Substitutions in a nanobody against a Rhodococcus STAS domain

The nanobody covered a patch of β-strands and adjoining loops on a STAS domain-containing protein from Rhodococcus. The patch mixed nonpolar side chains with charged ones and exposed stretches of backbone. All complexes described here were modeled, and the binding outcomes were predictions drawn from them, not measurements.

Target sequence: MTVSDFTDVRSTAPARRHSIGIESYSPDLTVVRAVGELDMSARADLVNALDGALRGNAVVLLDLSAVDFMYSGAASVIVDAVERSDGRVEVFAPTRPARRVLDAVGASFIGEDPSAR

Starting nanobody sequence: QVQLVESGGGLVQPGGSLRLSCAASGIIYGPNYMGWYRQAPGKQRELVARSSRRGSTYYADSVKGRFTISRDNDKSTVYLQMNSLKPEDTAVYYCNIIGMLLDSGEPLNSWGQGTQVTVSS

Structure prediction before any mutation:
């Protein structure tokens, strides 16, 4: 069973408010891009994307620049991935919504945007 | 387009030390890793050491305890302190940056021209 959004033939649920993609640019570099609202419905997609990206030996850049909202559980998934990756995951979180939640879960150095200009 | 300039290579006797430097052509904003690869004649290029912008480090087993990577983010510069050098460390050492360009969201993967390190017994 592949992971999918709610695109079945007969859908009565609202469309998902997020998307999470994995982009392998080279043997050394994978980018995981999250877009939209990372609520509880995004947890499994986020776990799967980060686990998939970490399967190889590439560094993983997690791009949260298009994230409008992030619940604390998503931040915990990100913190866990950073910690278990032994330095292979770097997080780009230039927006306030993502940064505030990462700060609130005690991960103030994860997602810091050094280019805040 | 990021240009990387390595320096600090040279000829040294076994047991000696060298310090490599690599400066980027500007401040690199966004998530990135800077690191060193090396390539000996007839061999494939191999990762030696890598440092994230936040200071997380990786070392190949063959250099652990002898080499130290460090960064000066204000100067967009990475350093490799190489101690207790051995003939098998002889190689061209290449600086590399892997990251994401802030303005475009495009991946960044740039290489320097290389600097020769020769450890002669």
């Amino acid at each position: 069973m592949t992971v999918s959004d709610f695109t079945d033939v007969r859908s009565t649920a609202p469309a998902r408010r997020h998307s999470i993609g994995i982009e392998s640019y080279s043997p050394d570099l994978t980018v995981v891009r999250a877009v939209g609202e990372l609520d509880m419905s995004a947890r499994a997609d986020l776990v799967n994307a980060l686990d998939g990206a970490l399967r190889g030996n590439a560094v993983v850049l997690l791009d949260l620049s298009a994230v409008d909202f992030m619940y604390s559980g998503a931040a915990s998934v990100i913190v866990d991935a950073v910690e278990r990756s032994d330095g292979r995951v770097e997080v780009f979180a230039p927006t306030r919504p993502a940064r505030r939640v990462l700060d609130a879960v005690g991960a103030s150095f994860i997602g810091e945007d050094p280019s805040a200009r | 387009q990021v240009q990387l300039v390595e320096s600090g290579g040279g000829l040294v006797q076994p047991g000696g030390s060298l310090r490599l430097s690599c400066a980027a052509s500007g401040i690199i904003y966004g998530p990135n890793y800077m690191g060193w690869y090396r390539q000996a004649p007839g061999k494939q290029r191999e990762l030696v050491a890598r440092s994230s912008r936040r200071g997380s480090t990786y070392y190949a087993d063959s250099v652990k305890g002898r080499f130290t990577i460090s960064r000066d983010n204000d100067k967009s510069t990475v350093y490799l302190q190489m101690n207790s050098l051995k003939p098998e460390d002889t190689a061209v050492y290449y600086c590399n940056i892997i990251g994401m360009l802030l303005d475009s969201g495009e991946p960044l993967n740039s290489w320097g021209q290389g600097t020769q390190v020769t450890v002669s017994s």

Residues were numbered sequentially along each chain, not by an antibody scheme. Every substitution was made in the binder, and each design was built from and compared with the working design, meaning the best one so far.

Design 1 carried Arg50Ile in CDR2, where the arginine had packed against the target's Val59. In summary, the prediction was a large setback, and the substitution was dropped. The variant could not be placed on the target with confidence. Isoleucine would seem a natural partner for valine, but it may have lacked the reach or polar tip of arginine.

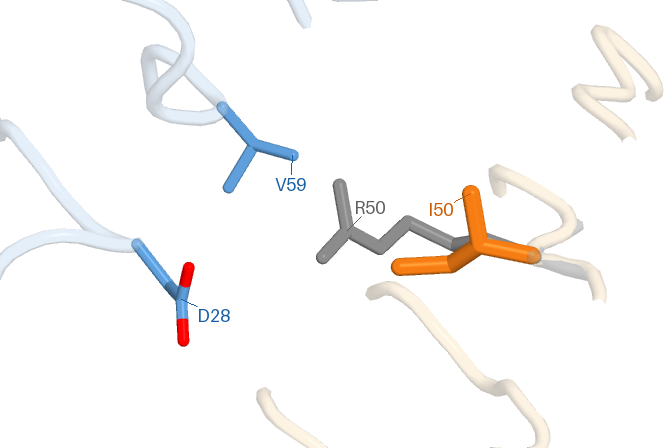
Arg50Ile laid onto the earlier pose near target Asp28 and Val59, with the old side chain gray, the new one orange and target residues blue. Each close-up shows one of several predicted models, with close polar atoms joined by dashes; only those that persist from model to model count as bonds in the text.

Design 2 combined Met100Tyr and Pro107Ser in CDR3. The methionine had lain against target Leu61, Asp63 and Phe92, and the proline against Tyr25. Given this pair, the model expected greatly diminished binding, so neither was kept. No reliable pose emerged. A bulky ring may have fitted poorly where methionine could flex, or the loop may have needed proline's rigidity.

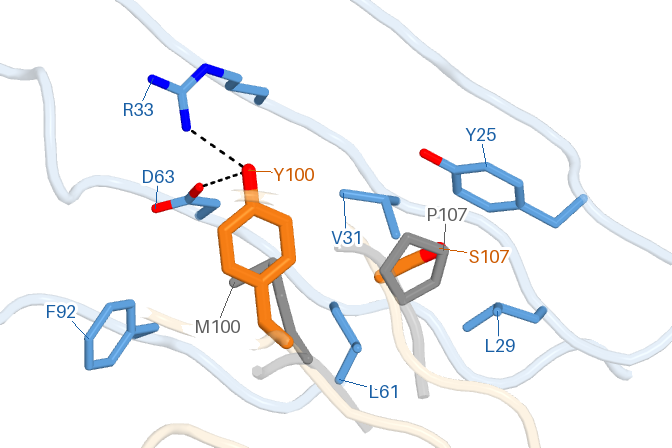
Met100Tyr and Pro107Ser with target Tyr25, Leu61, Asp63 and Phe92.

Design 3 made Arg54Gln in CDR2. The arginine had formed a salt bridge with target Glu90, hydrogen-bonded to the backbone of Phe109 and packed against Phe109 and Glu112. When introduced, glutamine was predicted to impair binding, and arginine stayed. The pose was uncertain, but a shorter, neutral side chain could not have preserved the salt bridge, which was a likely cost.

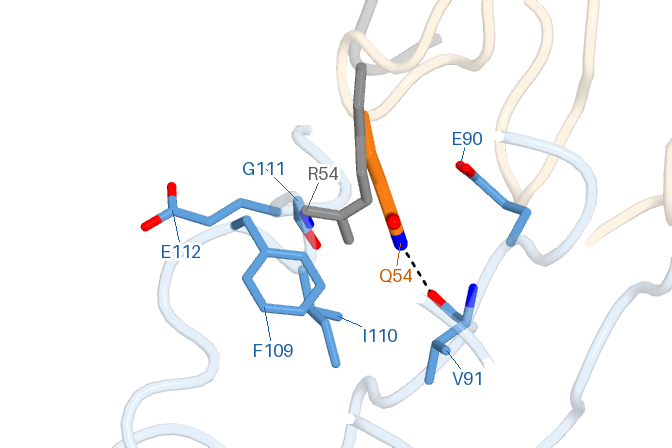
Arg54Gln with target Glu90, Phe109 and Glu112.

Design 4 paired Arg53Ser in CDR2 with Leu102Arg in CDR3. Arg53 had only grazed target Glu90 and Pro114, while Leu102 had packed on Phe92. The predicted result was an improvement, and this became the working design. Ser53 made no lasting contact, Arg102 brushed Phe92 and Asp113, and the binder's Pro31 lost its contact with Phe92. A positive charge near Asp113 might have helped, but these contacts did not explain the gain.

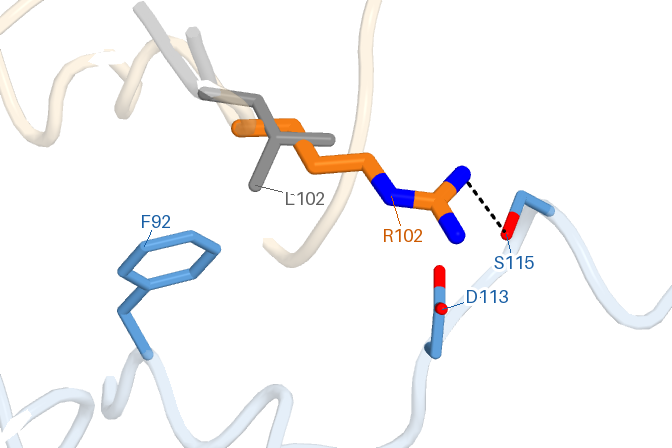
Leu102Arg with target Phe92, Asp113 and Ser115.

Design 5 introduced Pro31Ile in CDR1 and Met100Asn in CDR3. The proline had rested on target Glu90, and the methionine on Val31, Leu61 and Phe92. With these changes, the model expected much weaker binding, and both were discarded. It found no dependable pose. Asparagine put a short polar group on a nonpolar patch, a plausible penalty, although losing proline could also have reshaped CDR1.

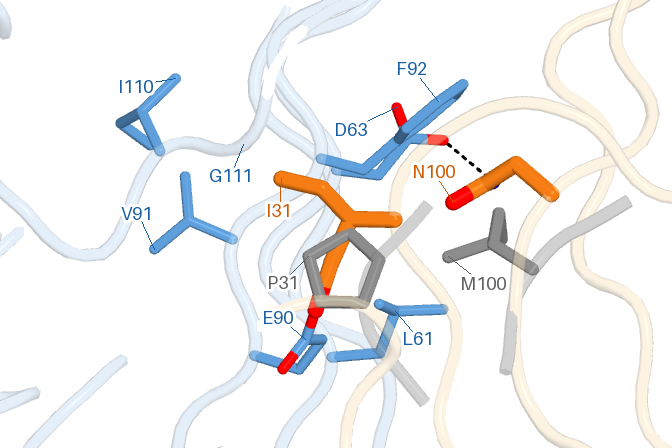
Pro31Ile and Met100Asn with target Leu61, Asp63, Glu90 and Phe92.

Design 6 carried Tyr33Phe in CDR1. The tyrosine had packed on target Val59, Gly87, Arg88 and Glu90 and hydrogen-bonded to the backbone of Gly87, Arg88 and Val89. In this binder, the substitution improved predicted binding and was carried forward. Phenylalanine gave up the hydrogen bonds and packed on Val59, Leu61, Arg88 and Glu90. The ring apparently mattered more than the hydroxyl, whose bonds may not have repaid the cost of taking it out of water.

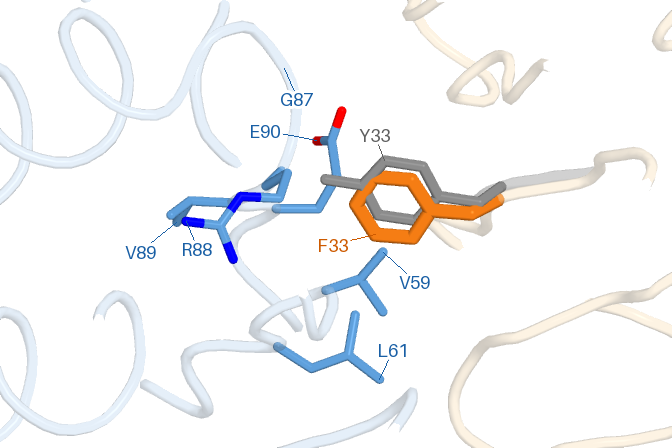
Tyr33Phe with target Val59, Leu61 and Gly87 through Glu90.

Design 7 combined Pro31Glu with Ile98Leu in CDR3. Pro31 had contacted target Glu90, and Ile98 had contacted Asp28, Leu29 and Val59. Overall, the prediction was a setback, and the pair was dropped. Glu31 lay against Val91 and Phe92, Leu98 no longer reached Leu29, and the binder's framework residue Tyr37 stopped packing on Asp28. Either an acid near Glu90 or looser nonpolar packing could have been responsible.

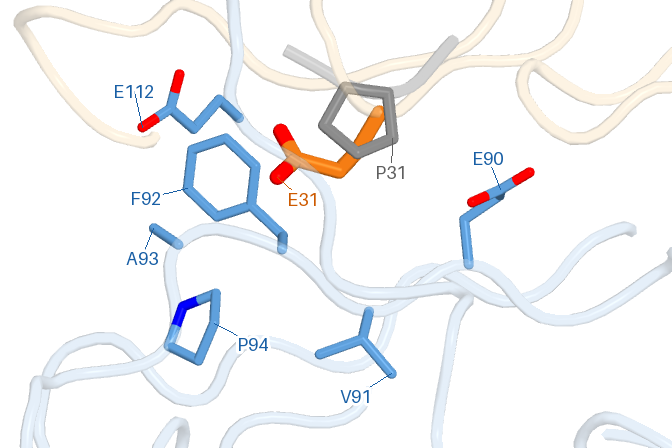
Pro31Glu with target Glu90, Val91 and Phe92.

Design 8 made Ser52Asn in CDR2 and Gly105Asn in CDR3. The serine had packed against and hydrogen-bonded to target Glu90, and the glycine's backbone had bonded to Arg33. Given both, the model expected improved binding, and they joined the working design. Asn52 stayed against Glu90 and bonded to the Gly87 backbone, while Asn105 kept the Arg33 bond and added one to Ser65. The binder's Ser53 gained a backbone bond to Glu90, Arg54 traded packing on Glu90 for Phe109, and Gly30 lost a backbone bond to Asp113. The rearranged polar network probably helped, though neither substitution was tested alone.

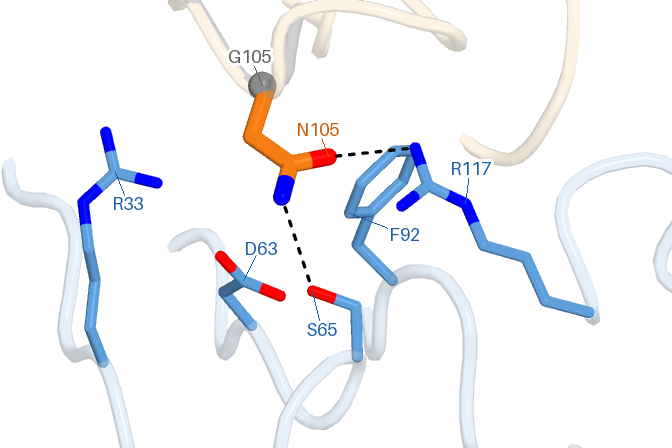
Gly105Asn with target Arg33, Asp63 and Ser65.

Design 9 carried Asp103Glu, at a CDR3 position that had made no steady contact with the target. When introduced, it had essentially no effect on predicted binding and was not kept. Glutamate also stayed clear of the target, so a slightly longer acid presumably had little to alter.

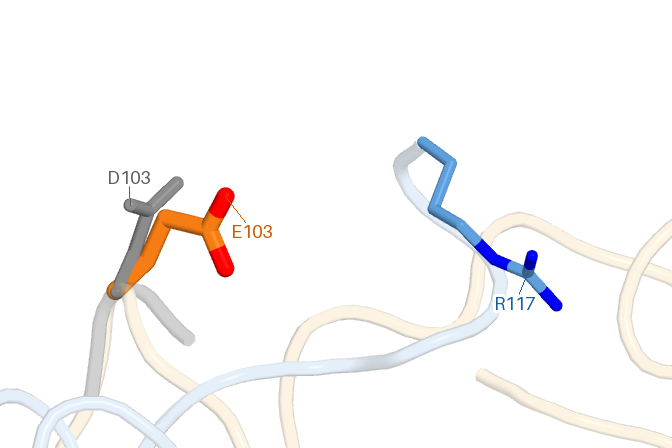
Asp103Glu with target Arg117.

Design 10 paired Phe33Arg with Ile98Met. The phenylalanine had covered target Val59, Leu61, Arg88, Val89 and Glu90, and the isoleucine Leu29 and Val59. The predicted outcome was a large setback, and both were rejected. The pose shifted, leaving each new residue touching only Val59. The binder's Pro31 came away from Glu90 and Tyr37 from Asp28, although Asn109 reached Leu29. Much of the central packing had gone, perhaps because a charged chain was a poor replacement for a flat ring beside Arg88.

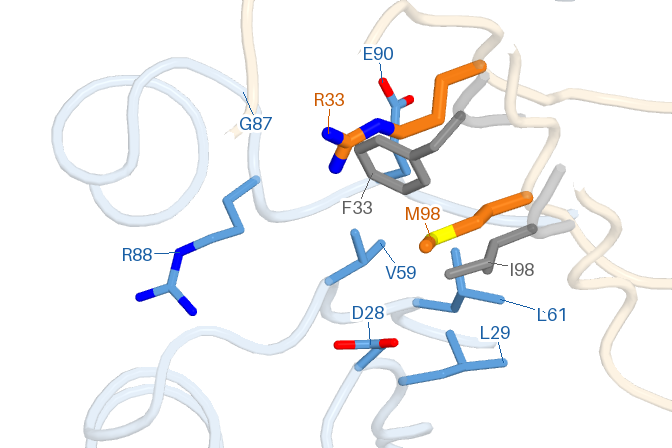
Phe33Arg and Ile98Met with target Leu29, Val59, Leu61, Arg88 and Glu90.

Design 11 introduced Arg54Leu and Ser56Ala in CDR2. Arg54 had held the salt bridge to target Glu90, bonded to the Val89 backbone and packed on Phe109, whereas Ser56 had only skimmed Asp86 and Gly87. For this pair, the model expected diminished binding, and neither was retained. Leu54 kept just the Phe109 contact, and Ala56 grazed Gly87. The binder's Tyr37 and Asn52 lost their hydrogen bonds, though Ile98 gained Leu61. As with glutamine, the missing charge at position 54 was a likely cause.

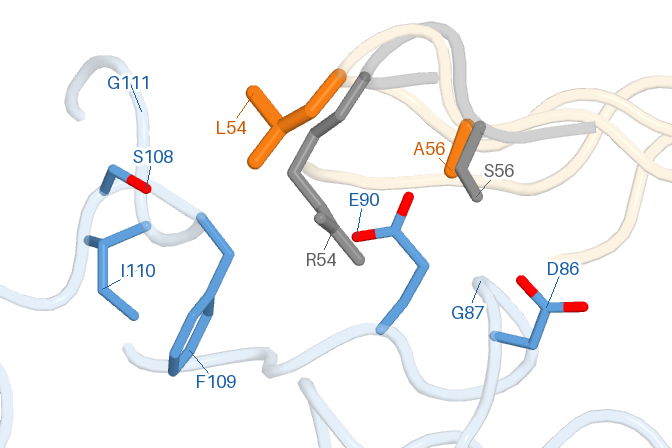
Arg54Leu and Ser56Ala with target Asp86, Gly87, Glu90 and Phe109.

Design 12 made Met100Leu, where methionine had packed on target Leu61, Asp63 and Phe92. In this binder, leucine left predicted binding about the same, so methionine stayed. Leucine held those contacts and added Val31. Elsewhere the binder's Arg102 gained a salt bridge with Asp113, while Tyr37 lost its hold on Asp28. The patch seemed to accept either medium-sized aliphatic side chain.

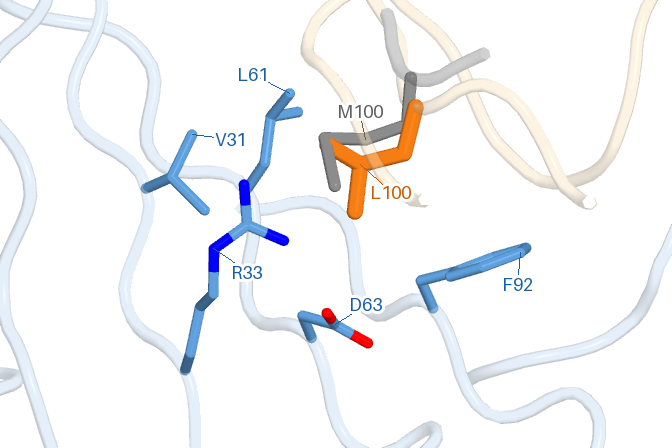
Met100Leu with target Val31, Leu61, Asp63 and Phe92.

Design 13 carried Arg50Ser, replacing the arginine that lay against target Val59. The prediction amounted to a large setback, and serine was not adopted. No trustworthy pose was found. Since both a nonpolar and a small polar replacement had fared badly, arginine's length or charge probably mattered in a way its modest contact did not reveal.

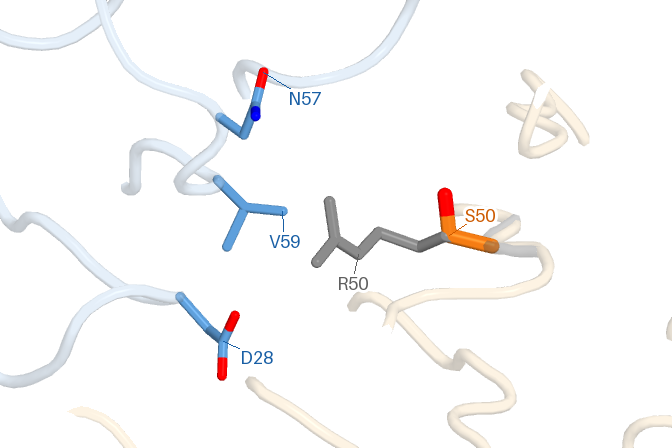
Arg50Ser laid onto the earlier pose near target Asp28, Asn57 and Val59.

Design 14 combined Gly30Ser in CDR1 with Asn105Ile. The glycine had lightly touched target Asp113 and Pro114, and the asparagine had bonded to Arg33 through its backbone and also to Ser65. Given these substitutions, the model expected essentially unaltered binding, and the working design stood. Ser30 grazed Pro114 and Arg117, and Ile105 kept only the Arg33 bond. The binder's Tyr29 and Asn32 gained contacts while Pro31, Phe33 and Tyr37 lost some. The Ser65 bond looked dispensable, unless those gains masked its loss.

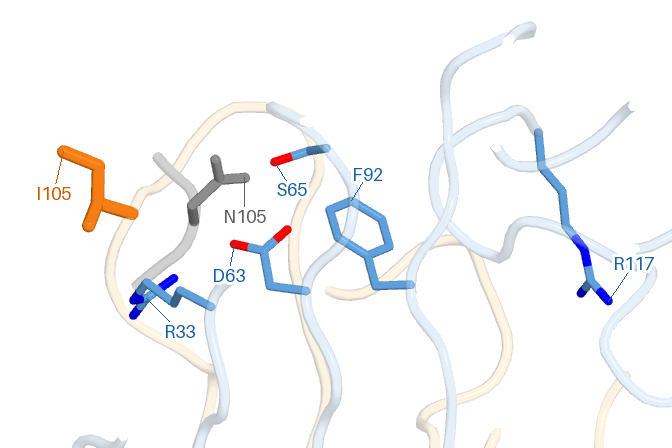
Asn105Ile with target Arg33, Asp63 and Ser65.

Design 15 made Glu106Leu in CDR3, where glutamate had only brushed target Tyr25. When introduced, it had no appreciable effect on computed binding and was left out. Leucine made no stable contact, suggesting that this position lay too near the rim for a nonpolar side chain to help.

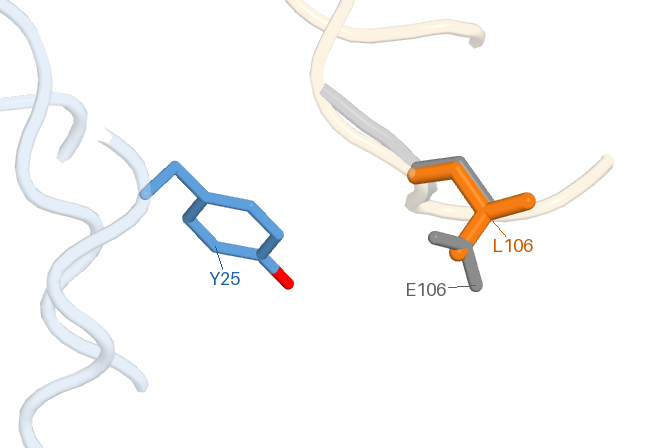
Glu106Leu with target Tyr25.

Design 16 paired Phe33Tyr with Arg54His. Phe33 had packed on target Val59, Leu61 and Arg88 through Glu90, and Arg54 had engaged Val89, Glu90 and Phe109. In sum, the model predicted a large setback, and both were dropped. Tyr33 hydrogen-bonded to the backbone from Gly87 through Glu90. His54 bonded to Glu90 and the Glu112 backbone and packed on Glu112 and Pro114, but formed no salt bridge. The binder's Asn52 and Ser53 gained contacts, while Tyr37 lost its Asp28 bond. The extra hydrogen bonds apparently could not offset restoring the hydroxyl and removing the arginine, in line with designs 6 and 3.

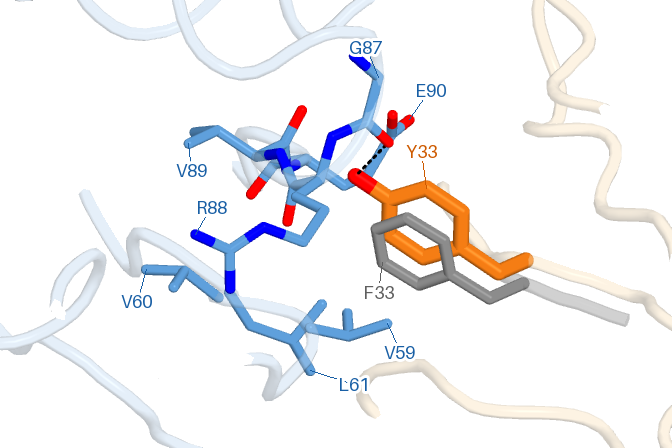
Phe33Tyr with target Val59, Leu61 and Gly87 through Glu90.

Design 17 carried Gly99Met in CDR3, where glycine had scarcely touched target Leu61. With this substitution, the model expected improved binding, and it entered the working design. Methionine itself also only grazed Leu61, but the binder's Ile98 now packed on Leu61 and Pro31 on Val91 and Phe92, while Asn105 lost its Ser65 bond. The benefit was probably indirect, with the side chain steadying the loops so that nearby residues seated better.

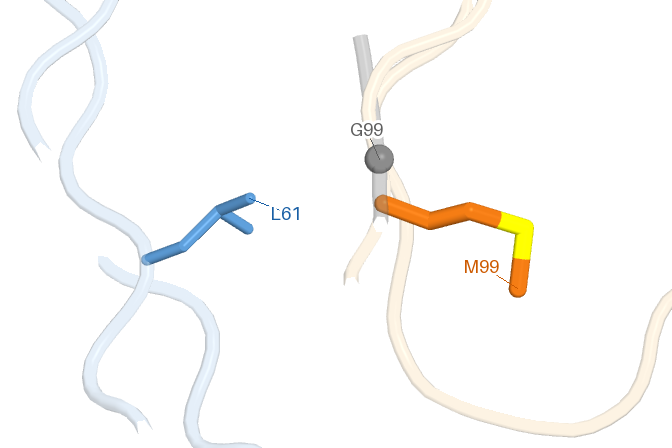
Gly99Met with target Leu61.

Design 18 introduced Gly30Ile and Phe33Gln. Gly30 had made no persistent contact, while Phe33 had spanned target Val59, Leu61 and Arg88 through Glu90. Together, the substitutions were predicted to impair binding severely and were discarded. Ile30 stayed off the target. Gln33 packed on Val59 and Glu90 and bonded to Glu90 and the Gly87 backbone, but lost Leu61, Arg88 and Val89. The binder's Pro31 lost its packing, Asn32 met Glu90, and Arg50 pressed against the like-charged Arg88. Polar bonds again seemed a poor exchange for the ring, although replacing glycine may also have strained CDR1.

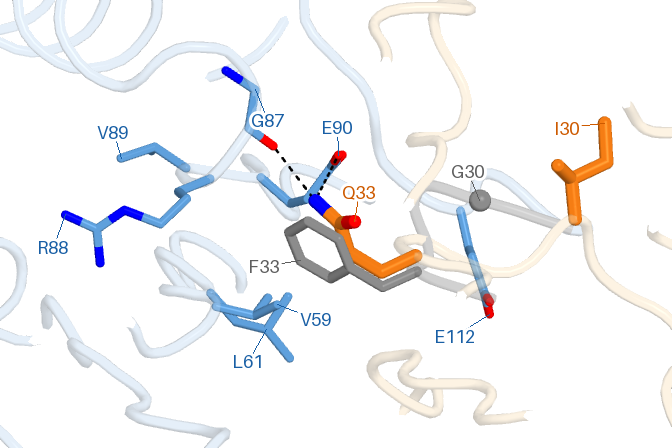
Phe33Gln and Gly30Ile with target Val59, Leu61, Arg88 and Glu90.

Design 19 combined Gly30Val with Asn52Lys. The glycine had no steady partner, and the asparagine had bonded to the target's Gly87 backbone and packed on Glu90. The predicted result was a large setback, and neither was kept. The binder shifted, with Val30 still out of contact and Lys52 lying on Gly87 and Glu90 and bonding to the Val89 backbone. Its Asn32 and Tyr58 gained contacts, but Pro31 again left Glu90, Val91 and Phe92. That shared loss suggested that β-branched residues at position 30 distorted CDR1, though the long lysine could also have displaced the binder.

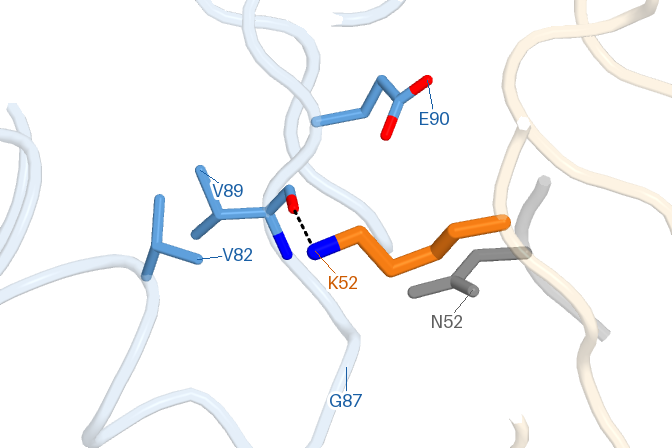
Asn52Lys with target Val82, Gly87, Val89 and Glu90.

The best design overall was design 17, which carried Tyr33Phe, Ser52Asn, Arg53Ser, Gly99Met, Leu102Arg and Gly105Asn. Its modeled interface was confident, and its predicted binding was far better than that of the starting nanobody.

Final sequence: QVQLVESGGGLVQPGGSLRLSCAASGIIYGPNFMGWYRQAPGKQRELVARSNSRGSTYYADSVKGRFTISRDNDKSTVYLQMNSLKPEDTAVYYCNIIMMLRDSNEPLNSWGQGTQVTVSS

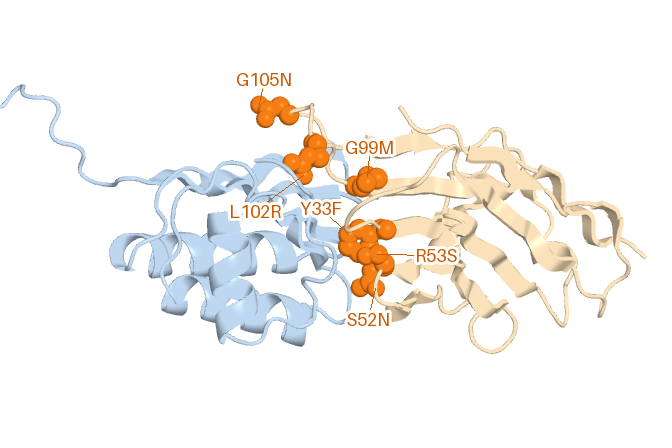
The final complex, with the target pale blue, the binder pale orange and side chains that differ from the start as orange spheres.

The predictions favored a binder that covered the target's nonpolar strand residues with well-fitted side chains: phenylalanine at position 33 over Val59 and Leu61, isoleucine at 98 on Leu29, Val59 and Leu61, and methionine or leucine at 100 on Val31, Leu61 and Phe92. The binder's Pro31 and Pro107 flanked this core, and methionine was preferred to glycine at 99. At the polar edge, the model favored arginine at 54 to pair with target Glu90, alongside the short hydrogen-bonding Asn52 and Ser53. Arginine was also preferred at 50. The binder's Tyr37 bonded to Asp28, and the backbone at 105 to Arg33, while positions 103, 105 and 106 tolerated the changes tried.

The clearest things to avoid, by these predictions, were replacing Arg50 or Arg54 and adding a hydroxyl to the ring at 33. With less certainty, because they came in pairs, the predictions also disfavored polar or charged replacements for that ring, asparagine or tyrosine at 100, β-branched residues at 30, lysine at 52, and the loss of either flanking proline or of Ile98.